Reshaping an antibody against NAD kinase

The target is NAD kinase (nadK) from Syntrophomonas wolfei: MKIILVNNRFKENTEKKAQEIAGQLSALNVEVIIDNGLDEPYAGTVDFIMVLGGDGTMLRAARRYGQRAIPVLGVNMGTVGFLSNIEINELAEYLPLILREEYSLEARMMLEVAVFQQQSLLTRVFCLNELLLRSNSPRMLSFALEISGQKLEPYRGDGLIVSTTTGSTAYSLSAGGPIADPQLDAFIVTPVASHIINKRPLVVSPEREISLHLLEEREAIIGIDGQIKMDFGAENRVLIKRAPHPLLMVNLKAKPFFTSIDRSLQRQ

The starting antibody Fv, with its heavy and light chains each numbered sequentially: VH: QVQLVESGGGVVQPGRSLRLSCTASGFTFSSYWVHWVRQAPGKGLEWVAAISYEGSNKYYAESVKGRFTISRDNSKNILFLQMDSLRLEDTAVYYCAKDRIYYSKSFYGMDVWGQGTLVTFSS VL: DIQMTQSPSSVSASVGDRVTITCRASQGIKSWLAWYQQKPGKAPKLLIYAASSLQSGVPSRFSGSGSGSDFTLTISSLQPEDFATYYCQQDNYRPLTFGGGTKVEHK

Predicted structure:
Amino acid sequence: MKIILVNNRFKENTEKKAQEIAGQLSALNVEVIIDNGLDEPYAGTVDFIMVLGGDGTMLRAARRYGQRAIPVLGVNMGTVGFLSNIEINELAEYLPLILREEYSLEARMMLEVAVFQQQSLLTRVFCLNELLLRSNSPRMLSFALEISGQKLEPYRGDGLIVSTTTGSTAYSLSAGGPIADPQLDAFIVTPVASHIINKRPLVVSPEREISLHLLEEREAIIGIDGQIKMDFGAENRVLIKRAPHPLLMVNLKAKPFFTSIDRSLQRQ
Amino acid sequence: QVQLVESGGGVVQPGRSLRLSCTASGFTFSSYWVHWVRQAPGKGLEWVAAISYEGSNKYYAESVKGRFTISRDNSKNILFLQMDSLRLEDTAVYYCAKDRIYYSKSFYGMDVWGQGTLVTFSS
Amino acid sequence: DIQMTQSPSSVSASVGDRVTITCRASQGIKSWLAWYQQKPGKAPKLLIYAASSLQSGVPSRFSGSGSGSDFTLTISSLQPEDFATYYCQQDNYRPLTFGGGTKVEHK
């Protein structure tokens, strides 16, 4: 059995804990690959991914490995989030179940984001939470949103968020979007400080293709999961679709989504 | 310099055919929808046809459907309008124009126009 | 097809005047309306797109407003070079359709 162990090298105790867990797994004849974010994603075959940390570390793991249909377990190391399933001090209790594959999987929709410069594909990325289009200056953006080839009323404002249902509790929520059940597949389209009256968040079928482009020359930024930033201008277009594969989240311990919403909102 | 130049207009007899050309320069022709728009003498503007940046989607005004064919050669930066079964009501200055937005699936305004080519009839 | 009705068909004005031209669509077109200026013997020139967005190089005395079915082009202080015919055009539906034009001419 081969496991990838994902940690965040910028949190002091995660490196030590990752080595300790790797030693425990090796003693059980489990091959361990540590991914601390410094190297290229591991390209070989693996059976399981264990994420040590909070939601941010999970987002990186999802972008690196989410399209490979590998079970991913979130292990909380202190800060309560939406994407962890067990606590680090419970890992020893659940480890036999992990090794015997006695767990359930919850599918979480991901976005496929393709950014073009004129005719050329510049980059393709996958994300778990959201794409953010925002102004990179004090000036408002004027931009077009097309859903399956149909252009909507022009947007004028600070930007737009296209999120998954998992991302509904991230930037989309702060911008006024709805909280969505992460078991649903949908796009949530949330304006950011819209100047246009009656621009409301939209919930859109995951079968739709969404595209964005600027209507005027402006300096803008595309943000991915709050962790990747890219310049975006009048020569660019972005296409957003449901990714080919969902993130397969491991469920070892029952964590009812609706019960946890109150605790997460109190963290504000 | 961004430029569109029409050619191929002239005096024809009704029922005959004529082919208009529009040569593009100073921009990436293959990235934009392009249009034909006509204007009868002393009259307003009438949209005639549009063709997608890759050439696969074509749309026509009802008044010309079945008689006119829009096409493009992206390797030569040329837009064409093949006009068959010409009628007296087709008398106009014909303009080519580019849409302003790259790779769109819709129209966003015509920002660059040619100076036009005149199509008229002899008796 | 969407009928675009412009008013007035002509207006006589002097340099410095505020000129207002209206355009009405036969059904809702959202804010997908463009305004063009055309001088005799010349090609049209795009002034306004998406109802209110100014095309690059167009003076700020031109402004557009409206959404749905009713739209307005305003020239805040007419200049000698603004005597021309103005056309609205919807680009929400196919076929694209123009208004009949409004001629702005010397008083």

Every structure and every change in binding here comes from computation, not measurement.

Step 1 modifies the binder through heavy F107H, and its predicted affinity rises sharply. Both phenylalanine and histidine hydrogen-bond to the target's Lys151 through their backbone, so the local contact does not explain the gain. Elsewhere, heavy Thr28 and Tyr32 now reach the target's Gln119, while heavy Arg100, Lys105 and Tyr108 give up contacts, suggesting that the binder settles differently. This design becomes the running best.

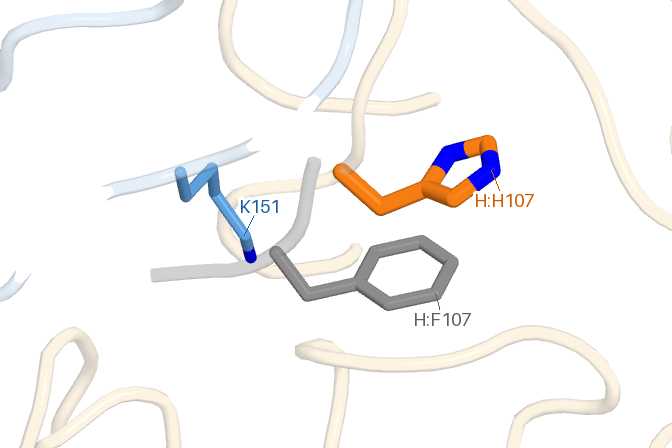
Heavy F107H beside the target's Lys151, with the old side chain in gray, the new one in orange and the target in blue. These views use one predicted model apiece and draw its polar contacts as dashes; the text goes by what most predictions agree on, which may be fewer bonds.

Step 2 tries heavy W33G/S106E/H107F, and the prediction is that binding weakens greatly. Heavy position 33 has no stable contact either way, and 107 keeps its backbone bond. Heavy Ser106 rests against the target's Lys151, whereas glutamate also reaches Gln150 and bonds to the Lys151 backbone. A larger, acidic group may fit poorly near the target's Glu146 despite those extra contacts, though no replacement is tested alone here.

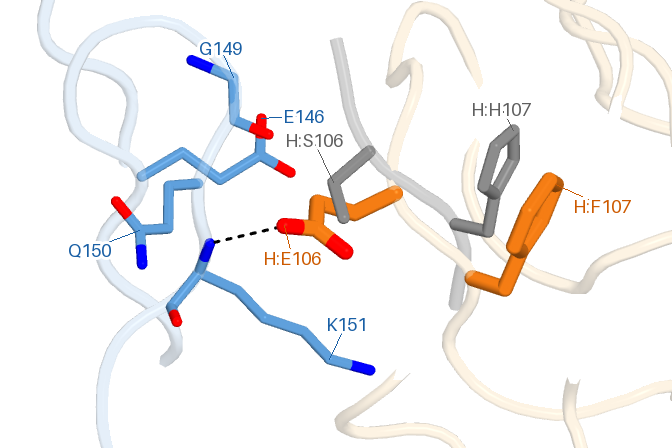
Heavy S106E/H107F with the target's Glu146, Gly149, Gln150 and Lys151.

In step 3, the binder with heavy W33G/S104D/H107F probably underperforms the running best in predicted binding. Heavy Ser104 hydrogen-bonds to the target's Glu146. Aspartate forms a salt bridge with the target's Arg237, but trades that hydrogen bond for a negative charge beside Glu146. The repulsion may outweigh the new bridge, although the other two replacements could contribute.

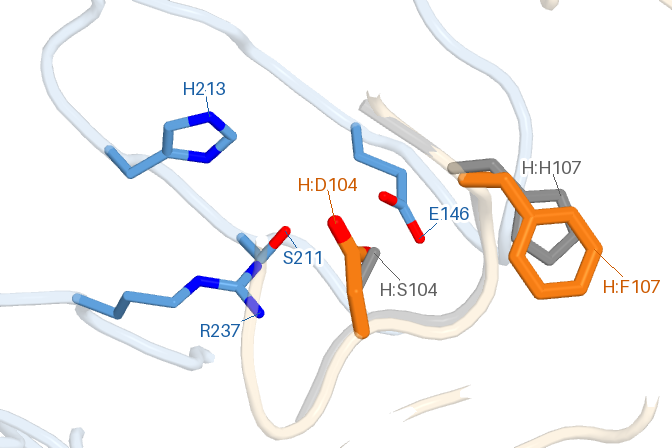
Heavy S104D/H107F with the target's Glu146, Ser211, His213 and Arg237.

When you put heavy W33G/H107F and light S56T into the binder in step 4, predicted affinity rises slightly. Neither heavy 33 nor light 56 touches the target consistently, and the restored heavy Phe107 keeps its backbone bond. Light Lys30 gains a hydrogen bond to the backbone of the target's Lys151, while light Trp32 stops pressing against its Leu152. The contacts single out no cause, and all three replacements carry forward.

Histidine at heavy 107 is evidently dispensable in this combination. Because steps 2 and 3 share heavy W33G/H107F, their acidic replacements now look like the likelier source of those losses.

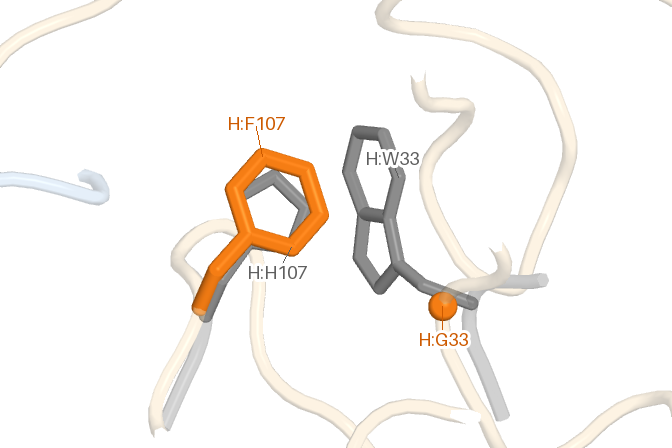
Heavy W33G/H107F, with no target residue near enough to draw.

In step 5, heavy K105H within the third heavy binding loop has a neutral influence on modelled binding. Histidine keeps the backbone hydrogen bond to the target's Glu146 but loses lysine's salt bridge to Glu209, and heavy Tyr102 lets go of the target's Gln118. The bridge seems to be worth little, as is common for charge pairs exposed to water. The running best keeps lysine.

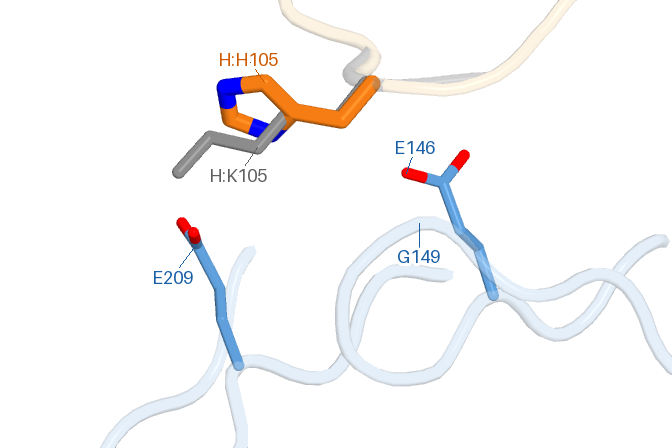
Heavy K105H with the target's Glu146, Gly149 and Glu209.

In terms of predicted binding, step 6, light S53N/T56S, is neither a gain nor a loss. Serine and asparagine at light 53 both merely graze the target's Leu215 and Glu216, and light 56 still has no lasting contact. Exchanging small polar side chains apparently adds nothing here, and neither replacement is kept.

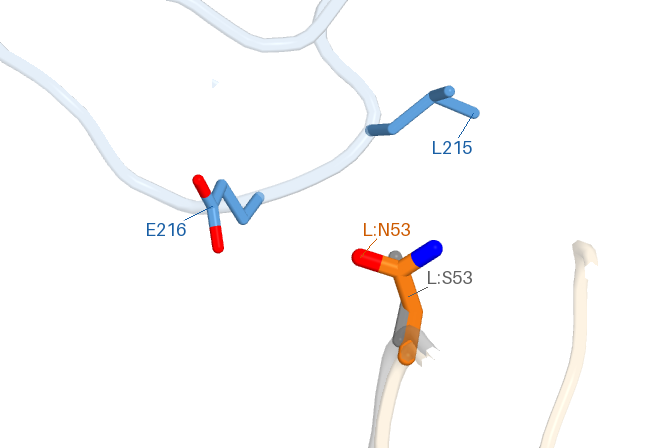
Light S53N beside the target's Leu215 and Glu216.

Step 7 alters the binder through heavy S52Y and light T56S, and computed affinity falls. Neither position engages the target steadily before or after, yet light Tyr49 loses its close fit against the target's Leu215. The bulky new tyrosine may disturb the binding loops indirectly, but the contacts do not show how.

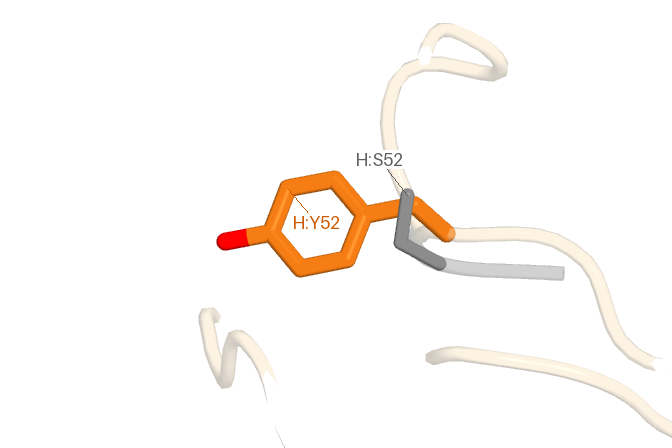
Heavy S52Y, with no target residue within drawing distance.

For step 8, the expectation is that heavy Y103H with light T56S weakens binding slightly. Heavy Tyr103 lies against the target's Phe116 and Gln119 and hydrogen-bonds to the Gln119 backbone. Histidine keeps both neighbours but loses that bond, while its own backbone bonds to the target's Arg237. With light 56 still disengaged, the loss of tyrosine's reach and hydroxyl is a plausible cause.

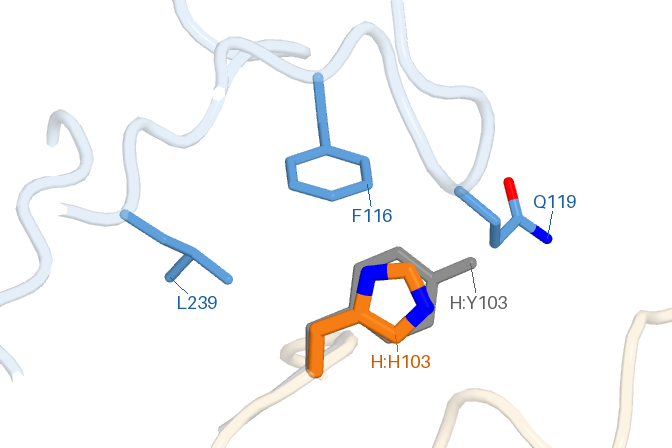
Heavy Y103H with the target's Phe116, Gln119 and Leu239.

In step 9, the binder with light S52K/S53F is predicted to outbind the running best by a small margin. Where light Ser53 only brushes the target, phenylalanine lies against its Ser142, Leu215 and Glu216. Light 52 goes from no regular contact to a positive charge near the target's Arg156, which looks unhelpful. Heavy Ser106 also settles against the target's Glu146. The ring's broader coverage is the likelier benefit, but the replacements are only tested together, and both carry forward.

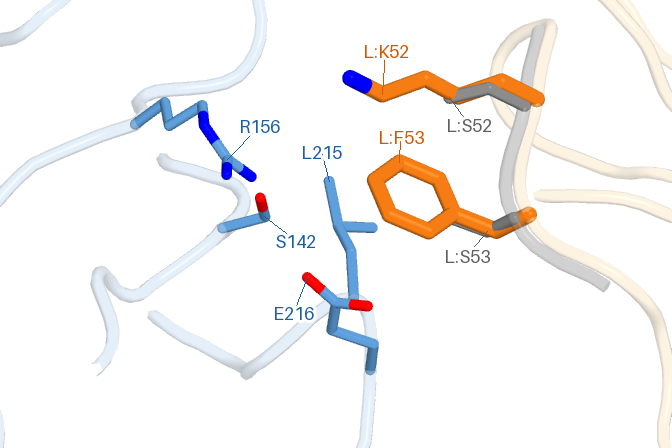
Light S52K/S53F with the target's Ser142, Arg156, Leu215 and Glu216.

When you introduce heavy R100H in step 10, predicted affinity falls slightly. Arginine just skims the target's His213, and the shorter histidine makes no dependable contact. Heavy Tyr103 gains a backbone bond to the target's Arg237, while heavy Ser106 slips off its Glu146. Arginine's length or charge may help a little, and it stays.

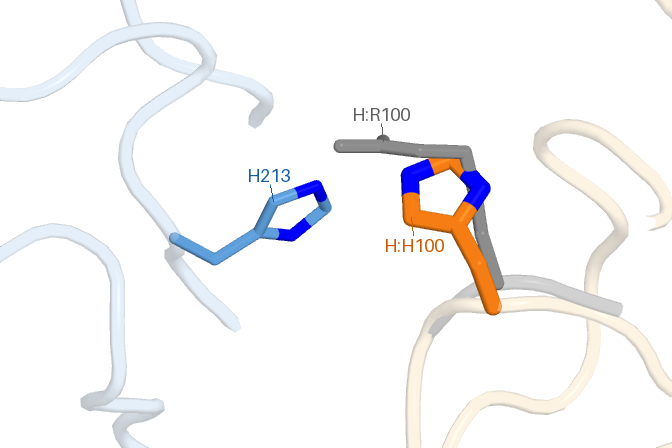
Heavy R100H near the target's His213.

In step 11, heavy Y32F/K105H within the binding loops has little effect on computed binding. Phenylalanine still leans on the target's Gln119 but cannot make tyrosine's hydrogen bond to it, and histidine again gives up the bridge to the target's Glu209. Either these polar contacts matter little, or a new backbone bond from heavy Tyr103 to the target's Arg237 compensates. The running best is unchanged.

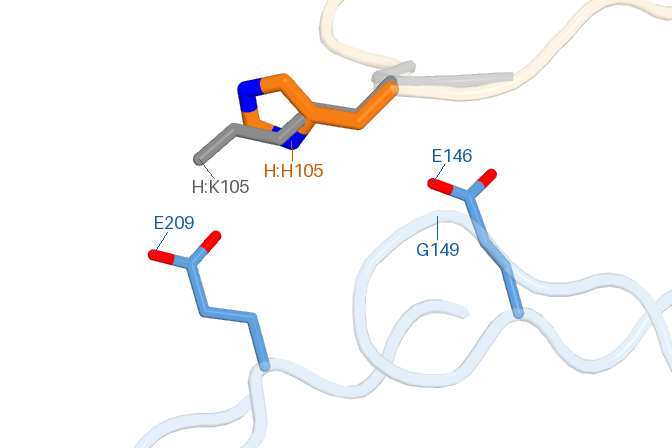
Heavy K105H alongside the target's Glu146, Gly149 and Glu209.

For predicted binding, step 12, heavy G33N/K105H with light A34N, is neither an advance nor a setback. Heavy 33 and light 34 lack stable target contacts before and after. The bridge to the target's Glu209 disappears, as do light-chain hydrogen bonds to the backbone of its Gly149 and Lys151 and the contact of heavy Ser106 with its Glu146. The contacts do not explain why this costs so little, and nothing is carried forward.

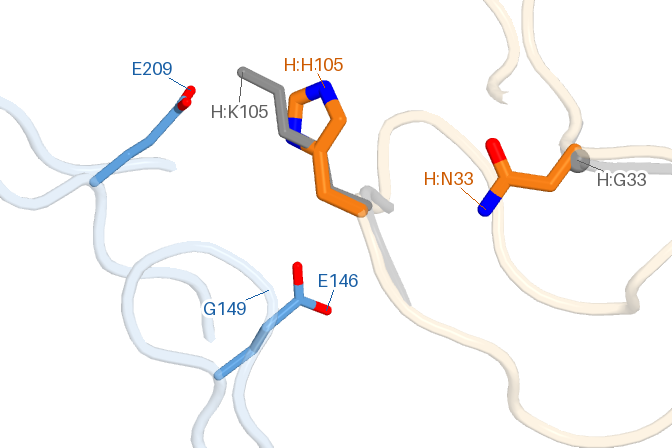
Heavy G33N/K105H with the target's Glu146, Gly149 and Glu209.

Step 13 changes the binder through heavy K105H alone, now on the step 9 design, and modelled affinity holds steady. The backbone bond to the target's Glu146 survives, the Glu209 bridge goes, and heavy Ser106 draws away from the target's Glu146 and Gly149. As in step 5, the backbone at heavy 105 may matter more than the charge.

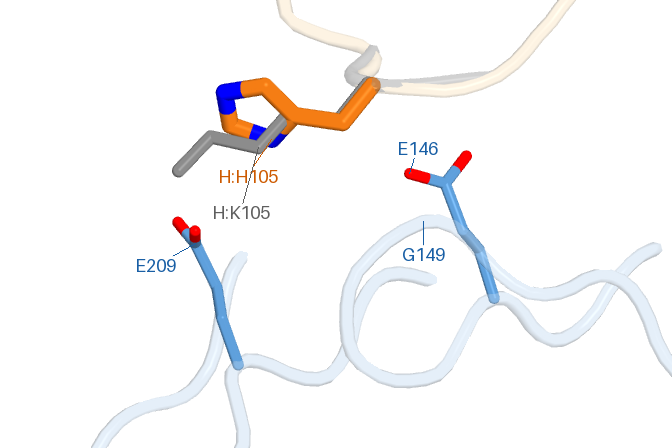
Heavy K105H near the target's Glu146, Gly149 and Glu209.

For step 14, the prediction is that heavy K105H with light T56S leaves binding about unchanged. Histidine again keeps the backbone bond and loses the salt bridge, while light 56 remains out of steady contact. Comparison with step 13 suggests that serine and threonine are nearly interchangeable there. Neither replacement is adopted.

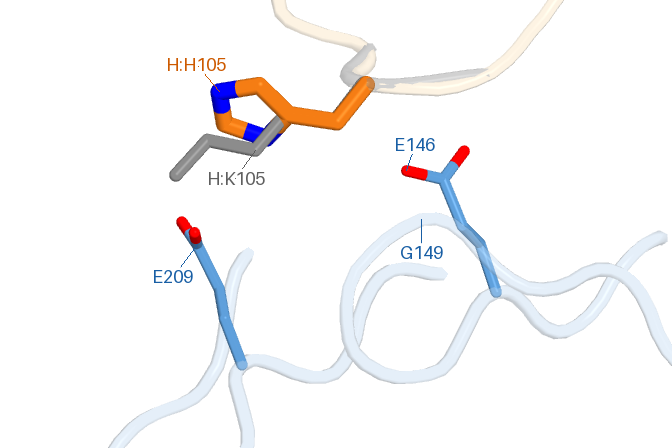
Heavy K105H shown with the target's Glu146, Gly149 and Glu209.

The best design overall comes from step 9 and carries heavy W33G and light S52K/S53F/S56T: VH: QVQLVESGGGVVQPGRSLRLSCTASGFTFSSYGVHWVRQAPGKGLEWVAAISYEGSNKYYAESVKGRFTISRDNSKNILFLQMDSLRLEDTAVYYCAKDRIYYSKSFYGMDVWGQGTLVTFSS VL: DIQMTQSPSSVSASVGDRVTITCRASQGIKSWLAWYQQKPGKAPKLLIYAAKFLQTGVPSRFSGSGSGSDFTLTISSLQPEDFATYYCQQDNYRPLTFGGGTKVEHK

It is predicted to bind far better than the start, with a confidently modelled interface. The largest jump comes with heavy F107H, which is later reversed, so the total gain cannot be neatly divided among the surviving replacements.

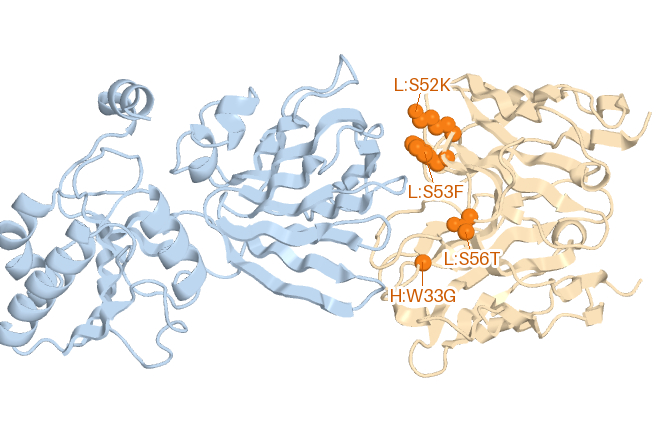
The final complex, with the target in pale blue, the binder in pale orange and side chains that differ from the start as orange spheres.

The predictions favor an interface carried by aromatic rings and well-placed hydrogen bonds. Heavy Tyr102 and Tyr103 cover the target's Phe116 and Gln119, with tyrosine apparently preferable to histidine at 103, and either tyrosine or phenylalanine serves at heavy 32. Light Trp32, Tyr49 and Phe53 gather around the target's Leu215. The target's Lys151 is held by heavy Tyr108, the backbone of heavy 107 and the acidic light Asp91, although several of these positions are never varied.

Near the target's Glu146, the predictions favor small, neutral serines at heavy 104 and 106, while heavy 105 accepts lysine or histidine and heavy 100 does slightly better with arginine than histidine. On the evidence of combined replacements, they argue against a bulky ring at heavy 52 and against acidic side chains at heavy 106 and probably 104, even when those add contacts.